Interviewer: What surface of the target does the binder cover?

Designer: A patch of strands and loops, with a helix at its edge, where hydrophobic side chains lie among charged ones. The target is a CheW-like domain-containing protein from Nitrospira, possibly just one domain of it, and the binder is a nanobody. Structures and changes in binding all come from computation, with nothing measured at the bench.

Interviewer: Here is the target sequence: MQLPCELPRLLSDGESEEKTPTGSWKACLVTVGGELFAIDLRHVREVFELDTITPVPGMPASLVGVANVRGTIVPLADLRRSLGVSPSTTPRYAVVVRHDAHQIGLLIDDVPEIRGMLPEDRLDPSGANQTGERALLSGLIQVENRVSGMLEIPALVASVEAATLEVSQSVKA

And the starting nanobody: QVQLQESGGGLVQPGGSLRLSCAASGSTYRPFGMGWYRQPPGKQREWVATIIGSRYEFYADSVKGRFAISRDNAKNTVYLQMNDLKPEDTAVYYCNADRRHDLSWGQGTQVTVSS

Predicted starting complex, target first:
């Protein structure tokens, strides 16, 4: 927990004595390929600066390798191509996200920003006719004068888990 | 700098359809996000629809099921197909393009739904 950005603890200390609006939530704002995205803070475990990435042969190009995060091997995903963003920036950090018992690291450009959000900041929190076509993004939020996609963390974690299992099964043959 | 040009507005009866276009020029980079906003008479501009990348579509509740956003990446053009138009859809429609830190807006096209 010695990250440059101490996510919930630092933010809650200064804000715990103030009343928060009903239905408020917190977003972890990240940049990927120079474009802004949001992660529901409840999925975020930690952030670390990229150092050495251990490539794993046979992984899809979006899975650049693994990193050792305090003794746990965490697969690292580069979402730039999947999200359709330019690869012009070099990722410098990874945000560790979790769904159920599984964790992955998402490559991001810079240190995230934690932002308090209101329910009305969700412009399209869910559309029944848009499932499947939005596998990487779960919704749209408004941040000041811009809009940003919400990353679909459960689906991302599941897709990375499925990819690692396929490589494992190929090797046994 | 990206320059945006809207077209396709006009006068239409309730229940009718229009297709708006917005062509982006002046840049070699494809905008990551493109969207439509509208400003009804005497009101503030409001969000209508956004497309992120080439496949992630988002809509305001007031237009869901009636409007469809799409884009042609080869032409750097975003479209808004508006079906089952209602008098409350009357507005100046603006497109925008978001590229990194540079948010660009068009000059708008008038849509009038006569009641």

Numbering runs sequentially along each chain, without an antibody scheme. Each variant is made from, and compared with, the best design so far. What do R99->G and R100->E do together in CDR3?

Designer: Predicted binding is much weaker. Originally R99 grazes the target's E35 and R100 makes a backbone hydrogen bond to it, but the variant has no reliable placement. Removing positive charges and adding a negative one near a glutamate may be unfavorable, though neither change is isolated. The starting design stays.

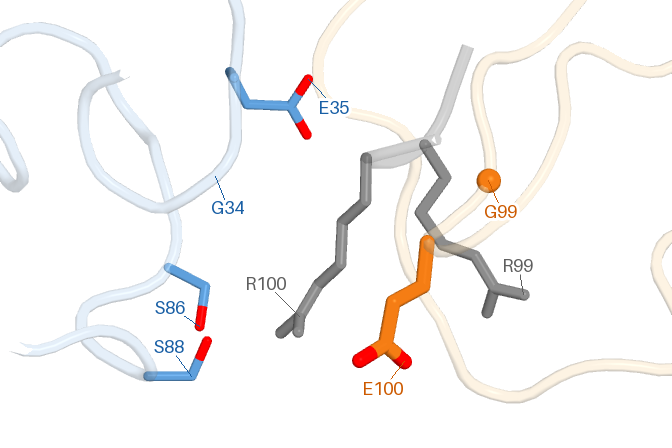
R99->G and R100->E laid onto the earlier pose near target G34 and E35, with old side chains gray, new ones orange and target residues blue. Only one of the repeated predictions is pictured each time, with dashes for its possible hydrogen bonds; the text follows the consensus of the predictions, so the two can differ.

Interviewer: What about Y56->L with Y59->L, in CDR2?

Designer: Predicted affinity decreases sharply, so both are dropped. Y56 lies against the target's E133, R134 and L137, while Y59 only brushes its D124. With the leucines, no dependable pose emerges. Losing aromatic surface could matter, but the two effects can't be separated.

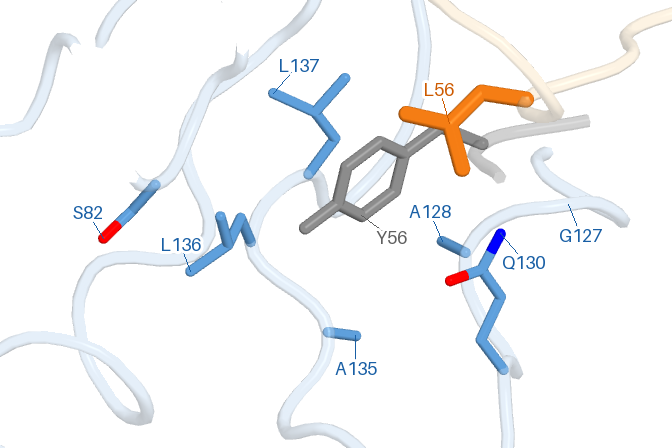
Y56->L with target residues including Q130, L136 and L137.

Interviewer: And Y56->F alone?

Designer: That is predicted to destabilize the complex greatly, and tyrosine stays. Phenylalanine keeps the ring and lacks only the hydroxyl, yet the binder's position becomes uncertain. The hydroxyl may suit the target's polar E133 and R134 in this design, but the contacts don't explain so large a loss.

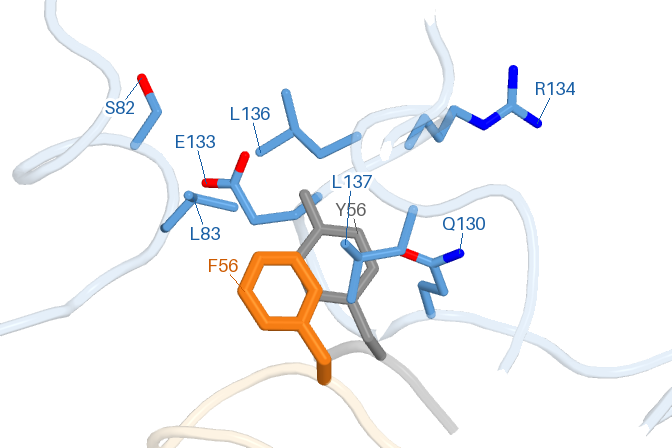
Y56->F with target residues including E133, R134 and L137.

Interviewer: What happens with F58->S, also in CDR2?

Designer: Predicted binding becomes far weaker. The F58 ring rests on the target's D124, G139 and L140, and with serine the model finds no convincing arrangement. A small polar side chain probably leaves that largely nonpolar surface uncovered. F58 is retained.

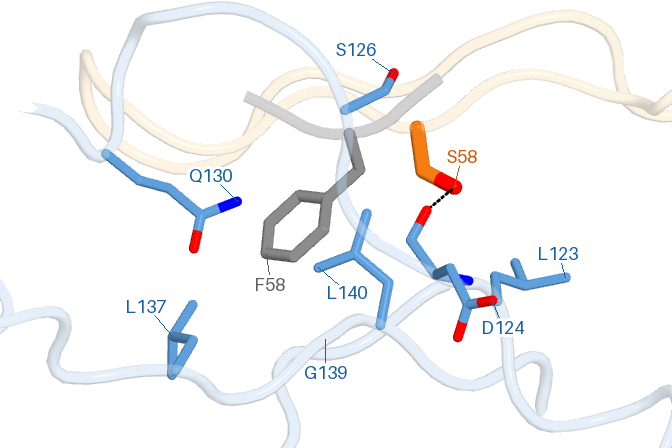
F58->S with target residues including D124, G139 and L140.

Interviewer: How does R99->K fare in CDR3?

Designer: Predicted affinity increases, making this the best design so far. Arginine only skims the target's E35, and lysine has no consistent target contact in this variant. The positive charge is preserved, but the contacts don't account for the gain.

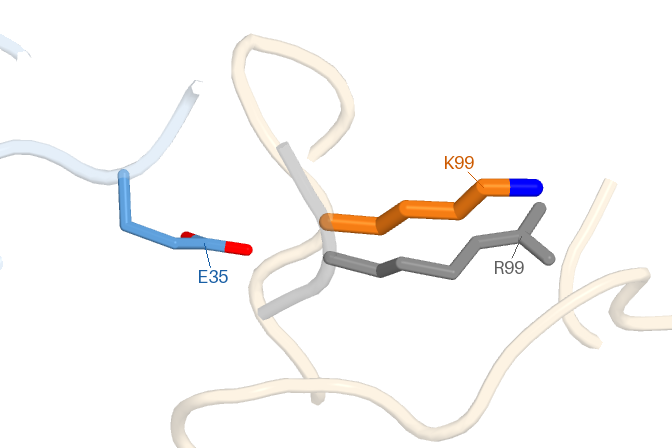
R99->K with target E35.

Interviewer: And next door, D98->Q?

Designer: Predicted binding is stronger, and the change is carried forward. Aspartate forms a salt bridge with the target's R146, but in the starting structure it also sits near the target's like-charged E35. Glutamine lies along R146 and hydrogen-bonds to the backbone of the target's V147. A neutral amide plausibly avoids repulsion while gaining a bond to the strand, which may outweigh the salt bridge.

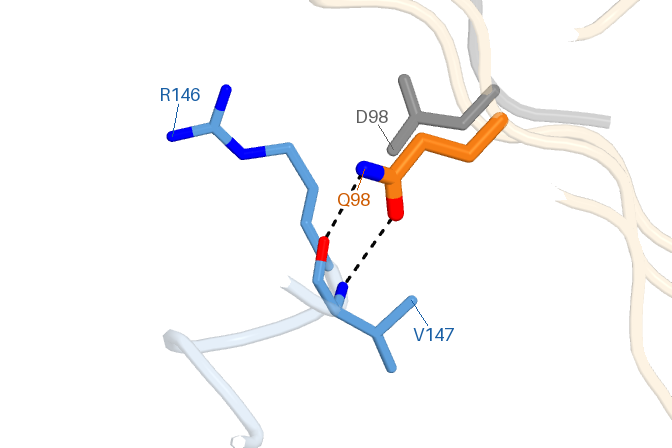
D98->Q with target R146 and V147.

Interviewer: What does F32->R do in CDR1?

Designer: It brings a large decrease in predicted affinity and is discarded. Phenylalanine nestles against the target's E35, F37 and V85. Arginine touches G34 and E35 but gives up the hydrophobic partners. The binder also shifts: its W47 loses the target's D124, and its F58 loses D124 and G127 while picking up P125. Despite the nearby glutamate, this site seems to prefer a ring to a positive charge.

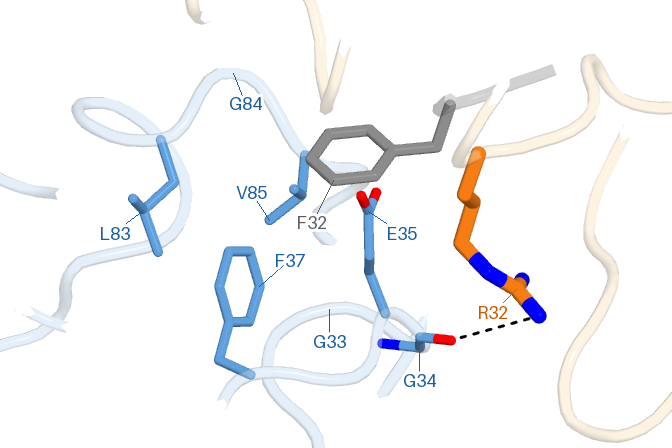
F32->R with target residues including G34, E35, F37 and V85.

Interviewer: What about F58->M?

Designer: The complex is predicted to be much less stable, so phenylalanine remains. In the best design so far, its ring spans the target's D124, G127, A128, L137, G139 and L140. Methionine yields no trustworthy pose. It is hydrophobic but flexible, which suggests that a broad, rigid shape matters here.

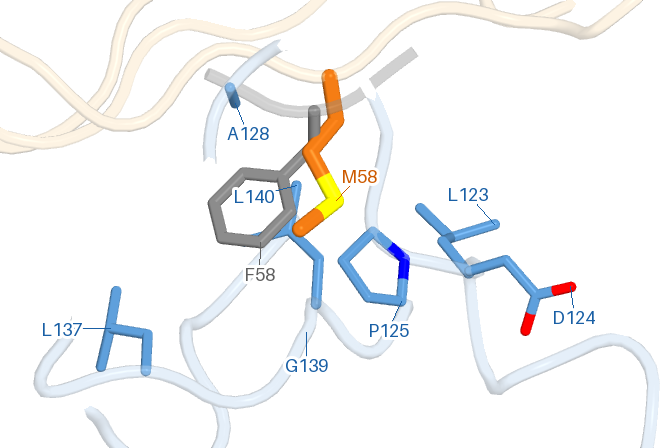
F58->M with target residues including D124, L137, G139 and L140.

Interviewer: How about G33->I in CDR1 together with H101->R in CDR3?

Designer: The pair is predicted to stabilize the complex, giving a new best design so far. The binder's glycine has no lasting target contact, whereas isoleucine meets the target's V147. Position 101 only grazes the target's R146, as either histidine or arginine. The added hydrophobic contact is a plausible explanation, but neither change is tested alone.

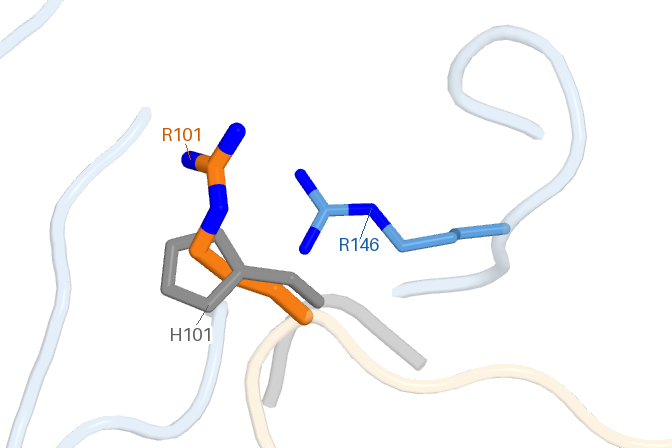
H101->R with target R146.

Interviewer: What follows from Q98->F?

Designer: Much weaker predicted binding, so glutamine stays. Phenylalanine still leans on the target's R146, but its ring cannot make the hydrogen bond to the V147 backbone. The binder's R100 also loses its backbone bond to R146. I infer that polar bonds to this strand count for more than bulk.

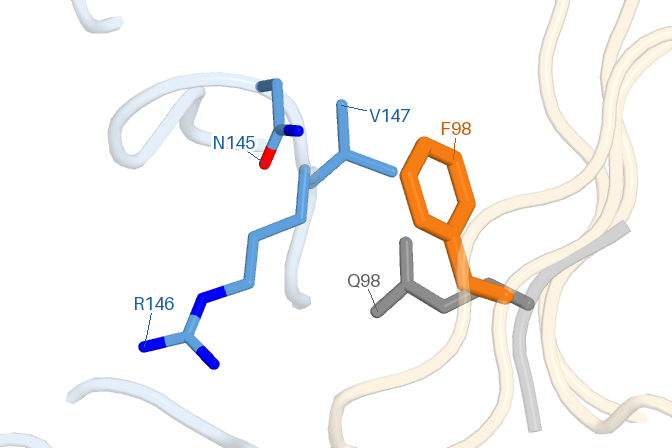
Q98->F with target N145, R146 and V147.

Interviewer: And F32->Y?

Designer: Predicted affinity is essentially unchanged, and the change isn't adopted. Tyrosine keeps the ring's contacts with the target's E35, F37 and V85, and adds a hydrogen bond to its L83 backbone. That bond may merely repay the cost of taking a hydroxyl out of water. Set beside arginine, this points to the ring as the useful feature.

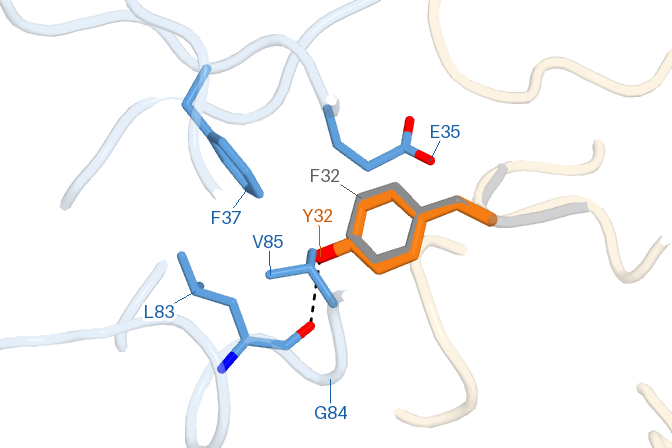
F32->Y with target residues including E35, F37, L83 and V85.

Interviewer: How does F58->I compare?

Designer: Predicted affinity decreases steeply, and isoleucine is rejected. It holds on to the target's D124 and L140 but misses A128, L137 and G139, which phenylalanine reaches. The binder's Y59 loses its backbone hydrogen bond to D124 too. A short, branched side chain apparently can't cover the same area.

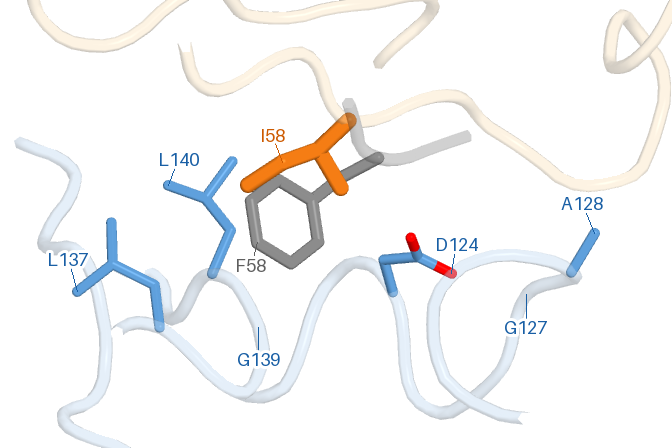
F58->I with target residues including D124, A128, L137, G139 and L140.

Interviewer: What if Y56->F is combined with R100->G?

Designer: Predicted binding stays about level, and neither is kept. By now Y56 touches the target's A128, Q130 and L137 and hydrogen-bonds to its L136 backbone. Phenylalanine loses that bond and A128, but sits against L83, Q130, L136 and L137. Glycine at 100 gives up the target's G34 while preserving the backbone bonds to E35 and R146, which need no side chain.

Interviewer: Why does Y56->F behave differently from before?

Designer: The intervening changes may make the interface more tolerant, or R100->G may compensate. This variant can't distinguish those, but it shows the hydroxyl isn't always required.

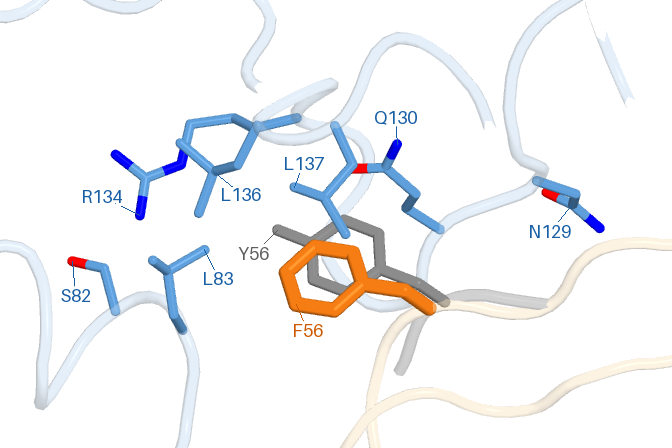
Y56->F with target residues including L83, Q130, L136 and L137.

Interviewer: What does F58->N do?

Designer: Predicted binding is weaker, though the loss is smaller than with isoleucine, and F58 stays. Asparagine hydrogen-bonds to the target's D124 and touches L140, but leaves A128, L137 and G139. The binder's Y56 moves its backbone-directed bond from the target's L136 to G139, while W47 loses its contact with D124 and Y59 its bond there. The new polar contacts may partly offset the missing ring.

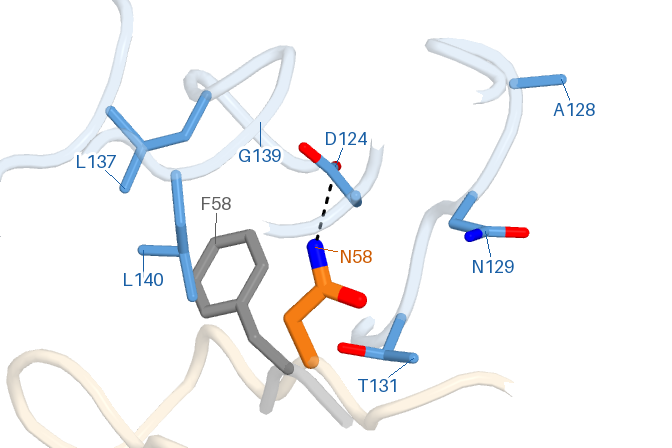
F58->N with target residues including D124, L137, G139 and L140.

Interviewer: And T50->V in CDR2?

Designer: There is no appreciable change in predicted affinity, so threonine remains. Both side chains rest against the target's L140. They are similar in shape, and swapping a hydroxyl for a methyl seems to matter little here.

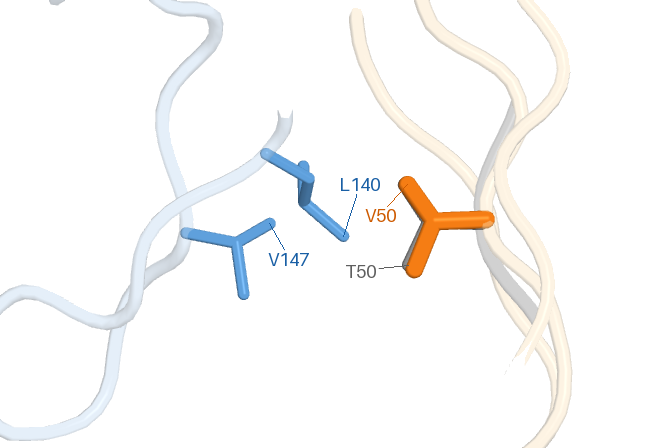
T50->V with target L140 and V147.

Interviewer: Which design comes out best overall?

Designer: The one carrying G33->I, D98->Q, R99->K and H101->R. Its predicted binding is much stronger than the starting design's, and its interface is modelled with confidence. In this structure, K99 does form a salt bridge with the target's E35.

Its sequence is: QVQLQESGGGLVQPGGSLRLSCAASGSTYRPFIMGWYRQPPGKQREWVATIIGSRYEFYADSVKGRFAISRDNAKNTVYLQMNDLKPEDTAVYYCNAQKRRDLSWGQGTQVTVSS

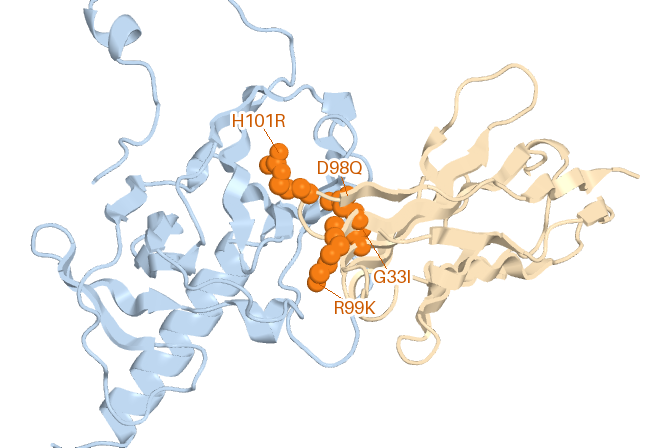
The whole final complex, with the target pale blue, the binder pale orange and side chains that differ from the start as orange spheres.

Interviewer: So what does this target want from a binder?

Designer: The predictions favor phenylalanine at binder position 58, over the target's L137, G139 and L140, and phenylalanine or tyrosine at 32, against its F37 and V85. Tyrosine is the safer choice at 56, while threonine and valine both suit 50. The binder's W47, I52 and K64 also contribute contacts, but go untested.

In CDR3, they favor glutamine at 98, bonding to the target's V147 backbone, and lysine at 99 near its E35. Isoleucine at 33 and arginine at 101 are supported only as a pair. They disfavor serine, methionine, isoleucine or asparagine at 58, arginine at 32, and aspartate or phenylalanine at 98, along with leucines at both 56 and 59, or glycine at 99 combined with glutamate at 100.